Antibody substitutions against a Xanthomonas antitoxin domain

The site on this target, a Xanthomonas protein containing an antitoxin Xre/MbcA/ParS-like toxin-binding domain, poses a mixed chemical problem. Leucine-rich helices offer a greasy surface, while the neighbouring C-terminal tail crowds arginines together with acidic residues. A binder has to cover the hydrocarbon without stranding those charges. Every structure and binding outcome here is a prediction, with no measurement behind it.

Target sequence: MPSHPVPAPGQDAAILQLAGLLVPSQEATRWFHHDPIHELGGWTAAQLSRMQRQTQVIAFLQAVLRGERD

Starting antibody Fv: VH: EVQLVQSGAEVKKPGESLKISCKGSGYNLDNSMYGWVRQMPGKGLEWMGDILLAKSYITYSEKFKVQVTISADKSISTAYLQWSSLKASDTAMYYCARRNVSGLRGRGIRPEYWGQGTLVTVSS VL: DIVMTQTPLSLSVTPGQPASISCRSSQSLLGSGGKSILHWYLQKPGQSPQLLIYKASNRYSGVPDRFSGSGSGTDFTLKISRVEAEDVGVYYCSQQREYPFTFGQGTKVEIK

Backbone model:
């Protein structure tokens, strides 16, 4: 992993808030930790967060809200 | 069968308020996104904004954000478009359209439904 | 805002002949899933818009196979292989890749 500051936990909270618009909060949490995101290389949101790619997860969720995912 | 039924045509004067509605036929709309689209007489289509019905999560076009209010009543599966003070330039046909957001694991066909339109005439 | 430009704006077609409508976007419509988020609608006279093609090339349910869409990125085409009387109306391309969602100006298709 490249060395840079770990983003504050608030960005993970933003991811979970957006996911919570789409599914109940318990399901959003399970998705965050366990579900690969095909559009982002098959990583989970938690893995992407550890890679400091939270902005890509946020953008993905915004794309889902726009209806891009079938 | 899914239908979107919009409220009836309106004839208004400048300065009056107006709230028009778009009701989905009776089933669970938890992942339903309702959009409002304006069509001015003889012109094309303009997206105004969306509302995710169950969460009242609203996204506006910046052009329309200060001109209208989008809202919903999920208990009756209804989305609303509202003006506090109509202008003659608000004369247009207003459509609602519903699409489902797939959720986080969704698959399948992209369902999309359109209301019949609500003609709003604002004459000075 | 992504500007959507349609050509031609008007089209007069002999019944049974093909028709082709071009749509260009000011920015790429390619989404994270590798599909272009470009949709085609038809508004028949006096009716609401109806979805014909979604994500550039997918026919919506119930749409006849004489309609086809192609293109990716910024350049898109709707083709009607044999125009029928019921195909008259105004065709719009629309992007939903980013807010605000935008439409092309429309292409009016008439039978001569």
């Amino acid at each position: 992993m490249p060395s840079h500051p770990v983003p504050a936990p608030g960005q993970d909270a933003a991811i979970l808030q957006l996911a919570g618009l789409l599914v109940p909060s318990q399901e959003a949490t399970r998705w965050f930790h366990h579900d690969p995101i095909h559009e982002l290389g098959g990583w989970t949101a938690a893995q992407l967060s550890r890679m400091q790619r939270q902005t890509q997860v946020i953008a993905f969720l915004q794309a889902v809200l726009r209806g891009e995912r079938d | 069968e899914v239908q979107l039924v919009q409220s009836g045509a309106e004839v208004k004067k400048p300065g009056e308020s107006l709230k028009i509605s778009c009701k989905g036929s009776g089933y669970n709309l938890d992942n339903s996104m309702y959009g409002w689209v304006r069509q001015m007489p003889g012109k094309g289509l303009e997206w105004m904004g969306d509302i995710l019905l169950a969460k009242s999560y609203i996204t506006y076009s910046e052009k329309f954000k200060v001109q209208v209010t989008i809202s919903a009543d999920k208990s009756i599966s209804t989305a609303y478009l509202q003006w506090s003070s109509l202008k003659a330039s608000d004369t247009a046909m207003y459509y609602c359209a519903r699409r489902n957001v797939s959720g986080l694991r969704g698959r399948g066909i992209r369902p999309e439904y359109w209301g019949q339109g609500t003609l709003v005439t604002v004459s000075s | 805002d992504i500007v959507m430009t349609q050509t031609p704006l008007s089209l007069s077609v002999t019944p049974g002949q093909p028709a082709s409508i071009s749509c260009r976007s000011s920015q790429s419509l390619l989404g994270s899933g590798g599909k272009s988020i470009l949709h085609w609608y038809l508004q028949k006279p006096g009716q609401s818009p109806q979805l014909l093609i979604y994500k550039a090339s997918n026919r919506y349910s119930g749409v006849p196979d004489r309609f086809s869409g192609s293109g990716s990125g910024t350049d898109f085409t709707l083709k009607i292989s044999r125009v029928e009387a019921e195909d008259v109306g105004v065709y719009y391309c629309s992007q939903q890749r980013e807010y605000p969602f935008t439409f092309g100006q429309g292409t009016k298709v008439e039978i001569k």

H: and L: mark the binder's heavy and light chains, and unprefixed residues belong to the target. Numbering runs sequentially along each chain.

The starting design is the initial running best. From CDR-H3, H:Leu104 nestles among Ala19, Leu22, Val23 and Trp31, while H:Arg105 pairs with Glu27 and Asp35. CDR-H2 covers Leu21, and the light chain meets Arg66, Glu68 and Asp70.

Trial 1, H:N31D/L:F101W, is predicted to weaken binding sharply. Beforehand, H:Asn31 in CDR-H1 only grazes Leu22, and L:Phe101 in CDR-L3 rests against Arg66. The variant cannot be placed reliably on the target. A larger ring may crowd Arg66, or a carboxylate may sit poorly beside leucine, but the effects cannot be separated.

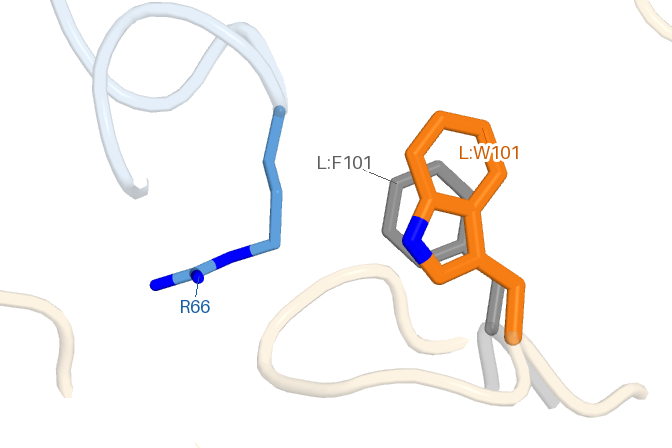
L:F101W beside target Arg66, with the old side chain gray, the new one orange and the target blue. In every panel, a dashed line is a polar contact in that particular model; the text counts only contacts that most of the models share.

Trial 2 makes H:S56G, and computed binding is essentially unchanged. Neither serine nor glycine at this CDR-H2 position keeps a contact with the target, although the flanking residues reach Leu21. The substitution is not kept.

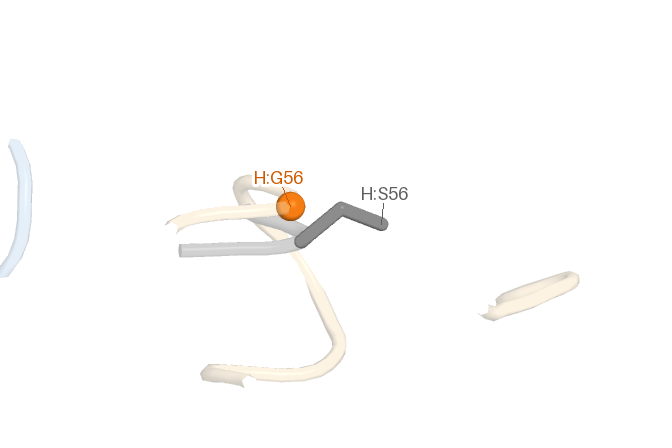
H:S56G, with no target residue near enough to draw.

In trial 3, L:K35D performs about like the running best in silico. This CDR-L1 side chain has no persistent partner as lysine or aspartate, which probably explains why reversing its charge matters so little. The starting design stays.

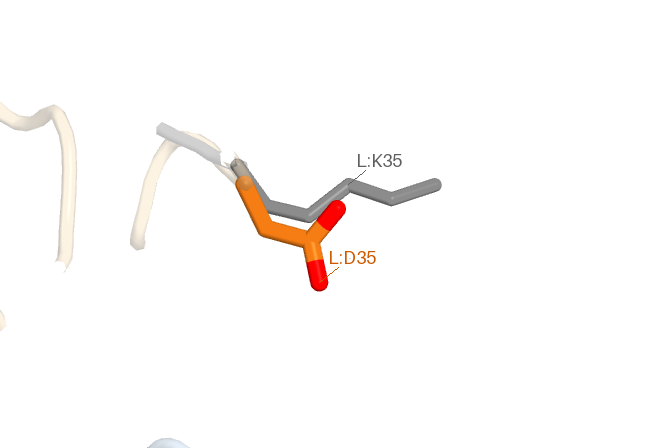
L:K35D, with no target residue within drawing range.

Trial 4 combines H:R107Y/L:I37N for a predicted gain. In CDR-H3, H:Arg107 had made a main-chain hydrogen bond with Asp70, whereas tyrosine bonds to Glu39 and lies against Arg69. In CDR-L1, L:Asn37 replaces isoleucine's nonpolar contact with Glu68 by a hydrogen bond, a natural match of amide and carboxylate. Elsewhere, H:Arg99 gains a bond to the Leu65 backbone and leans on Arg66, the H:Ser102 backbone bonds to Asp70, and L:Lys55 loses its salt bridge to Asp70. This trial cannot divide the credit, and both substitutions enter the running best.

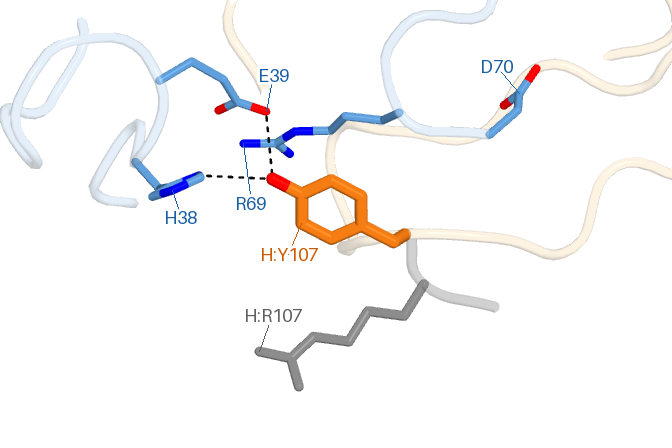
H:R107Y with target His38, Glu39, Arg69 and Asp70.

With H:N31Y/L:G33D/L:Y99F in trial 5, computed binding goes down steeply. In the running best, H:Asn31 brushes Leu21 and Leu22, the backbone of L:Gly33 in CDR-L1 bonds to Glu68, and L:Tyr99 in CDR-L3 lies against Arg66. No dependable bound arrangement emerges for the variant. Repulsion between the new aspartate and Glu68 is one possible cause, and tyrosine's bulk in CDR-H1 is another.

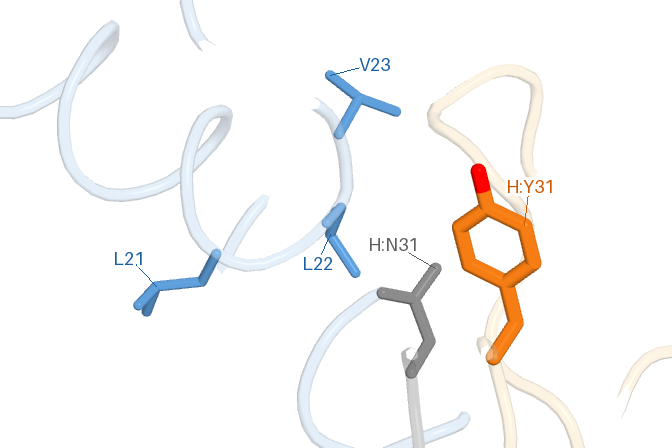
H:N31Y with target Leu21, Leu22 and Val23.

Trial 6, H:R99Y, brings a large predicted loss. At the base of CDR-H3, H:Arg99 donates a hydrogen bond to the Leu65 backbone and runs alongside Arg66. With tyrosine, the binding geometry becomes uncertain. A flexible, positive side chain suits the exposed carbonyls at a helix end, and a rigid phenol probably cannot take its place.

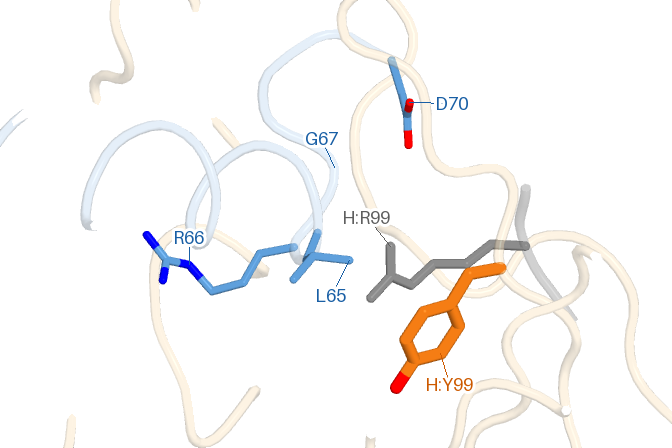
H:R99Y overlaid on the earlier design's pose, with target Leu65, Arg66, Gly67 and Asp70.

In trial 7, H:R99W/H:G103D/L:R97D underperforms badly in silico. Besides replacing the same arginine, it alters H:Gly103 in CDR-H3 and L:Arg97 in CDR-L3, whose backbones bond to Arg69 and Arg66 respectively. Aspartate could in principle relieve the repulsion between L:Arg97 and Arg66, but no trustworthy complex results. Given trial 6, losing H:Arg99 may be explanation enough.

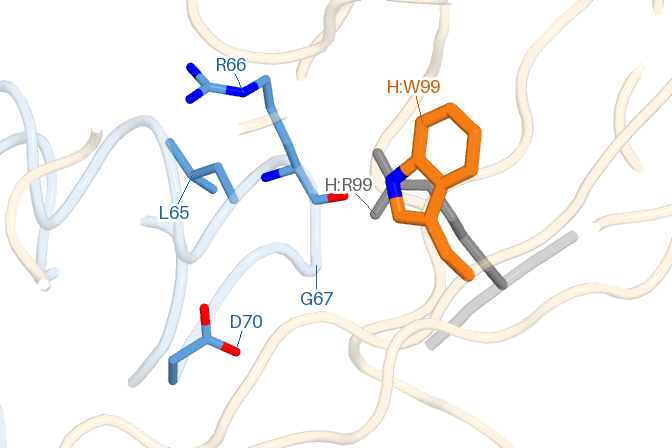
H:R99W with target Leu65, Arg66, Gly67 and Asp70.

Trial 8, L:N37Q/L:R97G, leaves predicted binding about level. The longer glutamine touches Glu68 without asparagine's hydrogen bond. Glycine keeps the backbone bond to Arg66 while removing the nearby positive charge, and H:Arg99 and H:Ser102 gain bonds to the backbones of Arg66 and Arg69. Losses and gains may cancel, and neither substitution is carried forward.

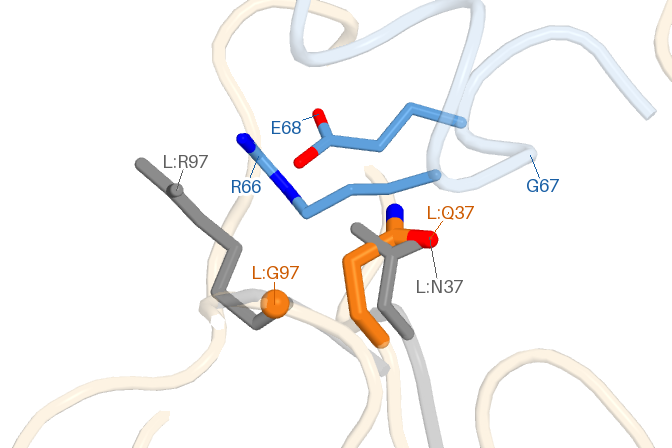
L:N37Q/L:R97G with target Arg66, Gly67 and Glu68.

Trial 9, L:Q96H, is predicted to strengthen binding. Glutamine and histidine at this CDR-L3 position both make only glancing contact with Arg66, so the contacts do not explain the gain. L:His96 joins the running best.

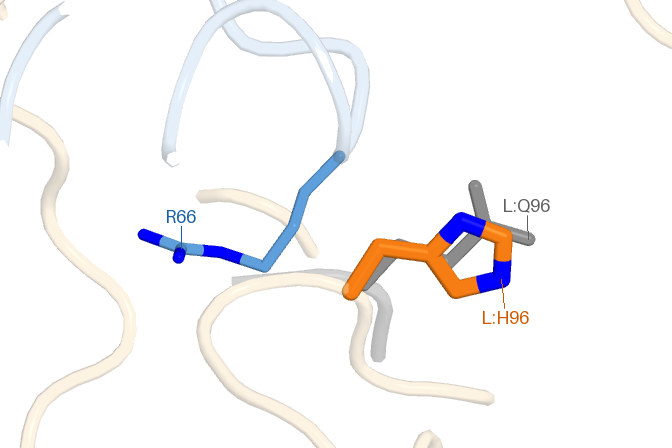
L:Q96H beside target Arg66.

Trial 10 makes L:N37I, and computed binding goes down. Isoleucine rests on Glu68 but its side chain cannot hydrogen-bond. The bonds from L:Gly33 to Glu68 and from L:Lys55 to the Gly67 backbone also vanish, and added packing by H:Arg105 and L:Lys55 apparently does not compensate. This reversal isolates part of trial 4 and supports a benefit from asparagine itself, which stays.

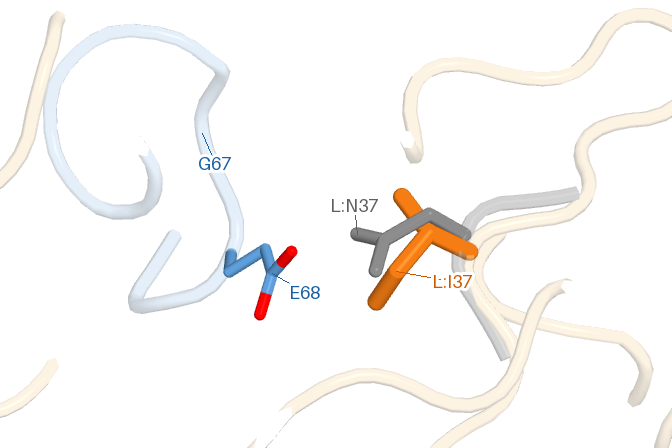
L:N37I with target Gly67 and Glu68.

In trial 11, H:S56G/H:I109D/L:N37I gives a large predicted loss. The hydrogen bonds lost in trial 10 disappear again, and H:Gly56 still has no lasting partner. In CDR-H3, H:Ile109 had skimmed Asp70, while aspartate holds no contact. The deeper drop suggests a further cost from putting an acid near Asp70, though that substitution is not tested alone.

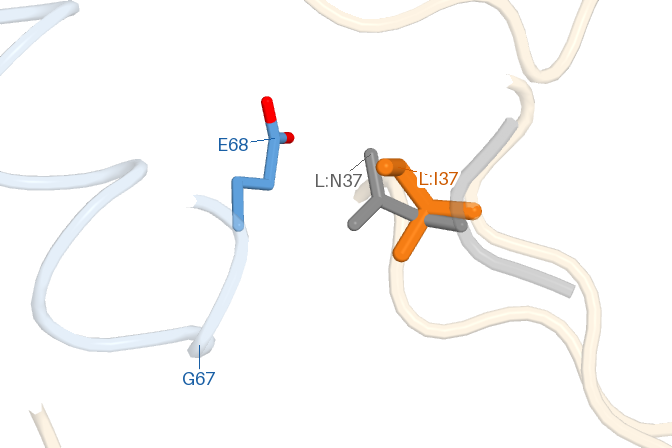
The L:N37I substitution beside target Gly67 and Glu68.

Trial 12, H:Y107S/L:N37V, is predicted to weaken binding greatly. Serine gives up tyrosine's contacts with Glu39 and Arg69 for a main-chain bond with Asp70. Valine, like isoleucine, offers Glu68 only hydrocarbon. H:Val101 also loses Leu22 and Val64, and H:Ser102 its backbone bond to Asp70, despite new contacts such as H:Met33 on Leu65. Either substitution could contribute.

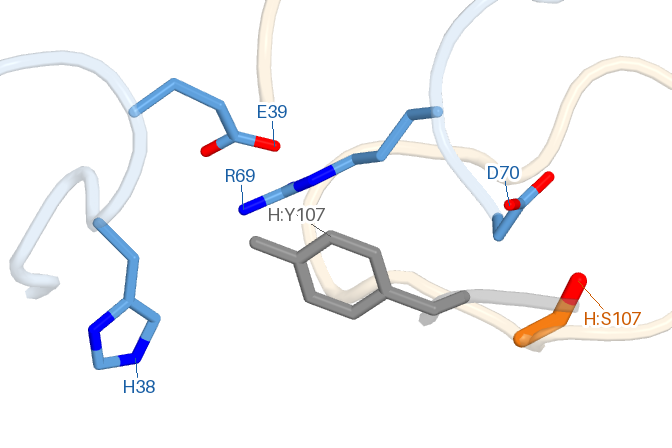
H:Y107S with target His38, Glu39, Arg69 and Asp70.

With H:G106S in trial 13, computed binding hardly moves. This CDR-H3 position is at the fringe of Arg69 with either residue, and the added hydroxyl finds no target partner. Glycine is retained.

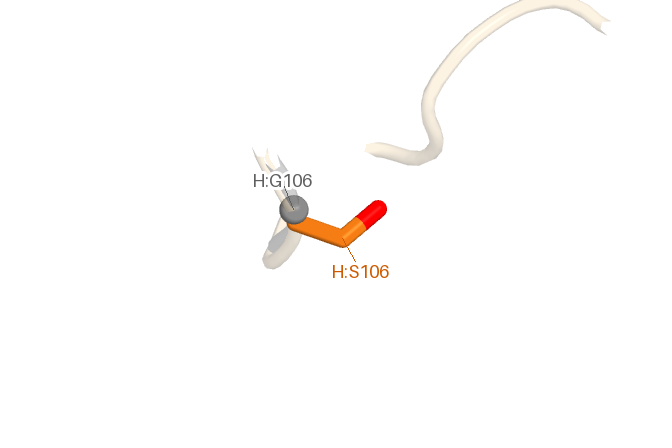
H:G106S, with no target residue close enough to show.

In trial 14, H:Y107R/H:P111T/L:K35D outperforms the running best in silico. The restored arginine loses Glu39 and merely brushes Arg69. H:Thr111 in CDR-H3, like the proline before it, has no stable target contact, and L:Asp35 just reaches Glu68. Elsewhere, H:Asn31 gains a bond to the Leu22 backbone, and L:Asn37 and L:Lys55 settle against Glu68. Backbone bonds from L:Ser32 and L:Gly33 to Glu68 are lost, as is the bond from L:Lys55 to Gly67.

These exchanges do not clearly explain the gain. Removing proline may let CDR-H3 relax, but no substitution is isolated here. Tyrosine's contacts appear dispensable in this setting, and all three substitutions are carried forward.

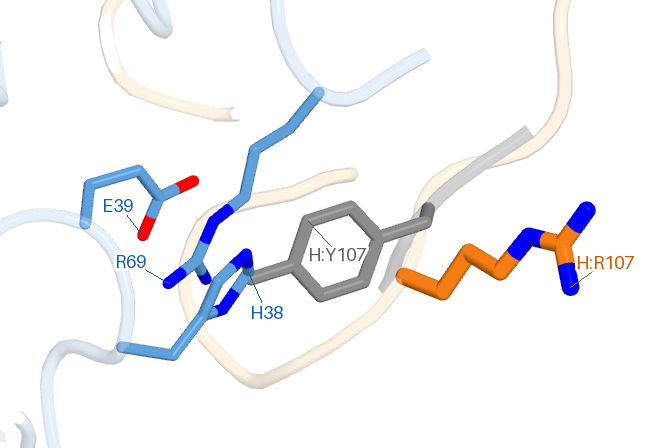
H:Y107R with target His38, Glu39 and Arg69.

Trial 15 introduces H:N100M/H:G103A/L:F101T, and computed binding falls a long way. H:Met100 in CDR-H3 stays as marginal to Asp70 as asparagine was. H:Ala103 loses glycine's backbone bonds to Arg69 and Asp70, and L:Thr101 scarcely reaches Arg66, which phenylalanine had covered. L:Arg97 also loses a salt bridge to Glu68, although H:Arg110 gains one to Asp70. The loop may need glycine's flexibility, Arg66 may need the ring, or both.

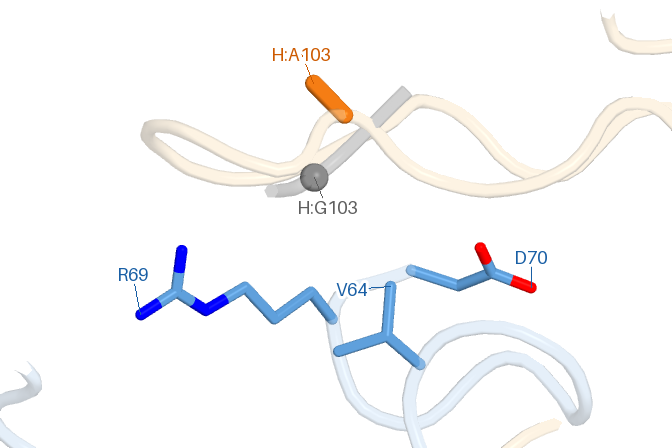
H:G103A with target Val64, Arg69 and Asp70.

Trial 16, H:Y57R, produces a large predicted loss. H:Tyr57 in CDR-H2 lies across Leu21 and Leu65, and with arginine no reliable placement is found. The likely cause is the exchange of a broad aromatic face for a charge that these leucines cannot satisfy.

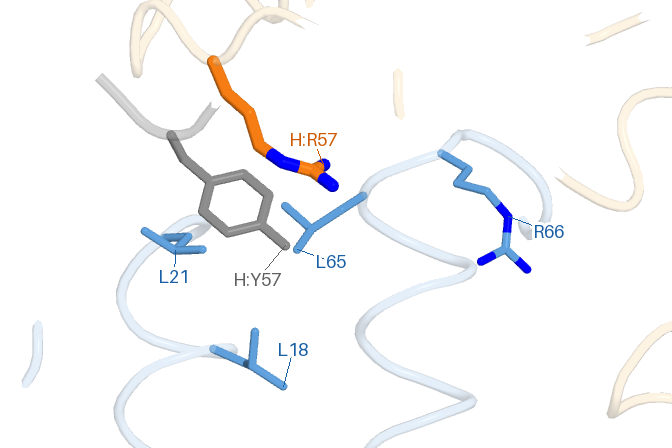
H:Y57R with target Leu18, Leu21, Leu65 and Arg66.

The best design overall comes from trial 14 and far outperforms the start in silico, with a confidently modelled interface. Its net substitutions are H:P111T/L:K35D/L:I37N/L:Q96H.

Final sequence: VH: EVQLVQSGAEVKKPGESLKISCKGSGYNLDNSMYGWVRQMPGKGLEWMGDILLAKSYITYSEKFKVQVTISADKSISTAYLQWSSLKASDTAMYYCARRNVSGLRGRGIRTEYWGQGTLVTVSS VL: DIVMTQTPLSLSVTPGQPASISCRSSQSLLGSGGDSNLHWYLQKPGQSPQLLIYKASNRYSGVPDRFSGSGSGTDFTLKISRVEAEDVGVYYCSQHREYPFTFGQGTKVEIK

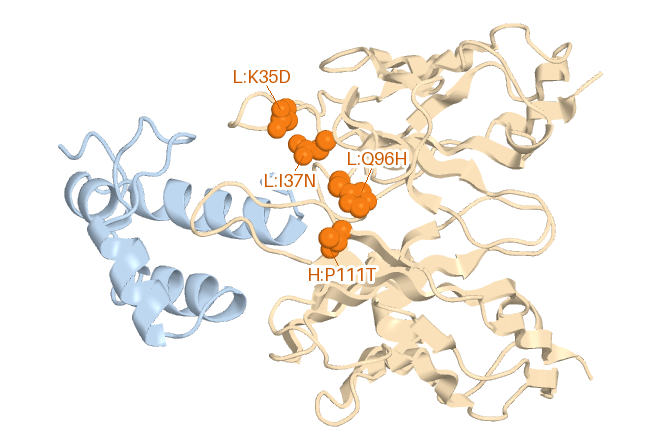
The whole final complex, with the target pale blue, the binder pale orange and side chains that differ from the start as orange spheres.

On the target's helices, the predictions favor hydrophobic cover, with an aromatic H:Tyr57 over Leu21 and Leu65. H:Leu52, H:Val101 and H:Leu104 extend that cover, and H:Arg105 pairs with Asp35, though none of these is varied. At the helix end, the models prefer H:Arg99 bonding to backbone, with the rings of L:Tyr99 and L:Phe101 against Arg66. Along the tail, they favor the short amide of L:Asn37 beside Glu68 and a flexible H:Gly103 beside Arg69 and Asp70. The evidence for those light-chain rings and the glycine comes only from combined substitutions.

The predictions also favor L:His96 and, as a set, H:Arg107, H:Thr111 and L:Asp35, despite little direct contact. They argue against aromatics in place of H:Arg99, arginine in place of H:Tyr57 and branched hydrocarbon in place of L:Asn37, and more tentatively against resizing L:Phe101 or adding a side chain at H:Gly103.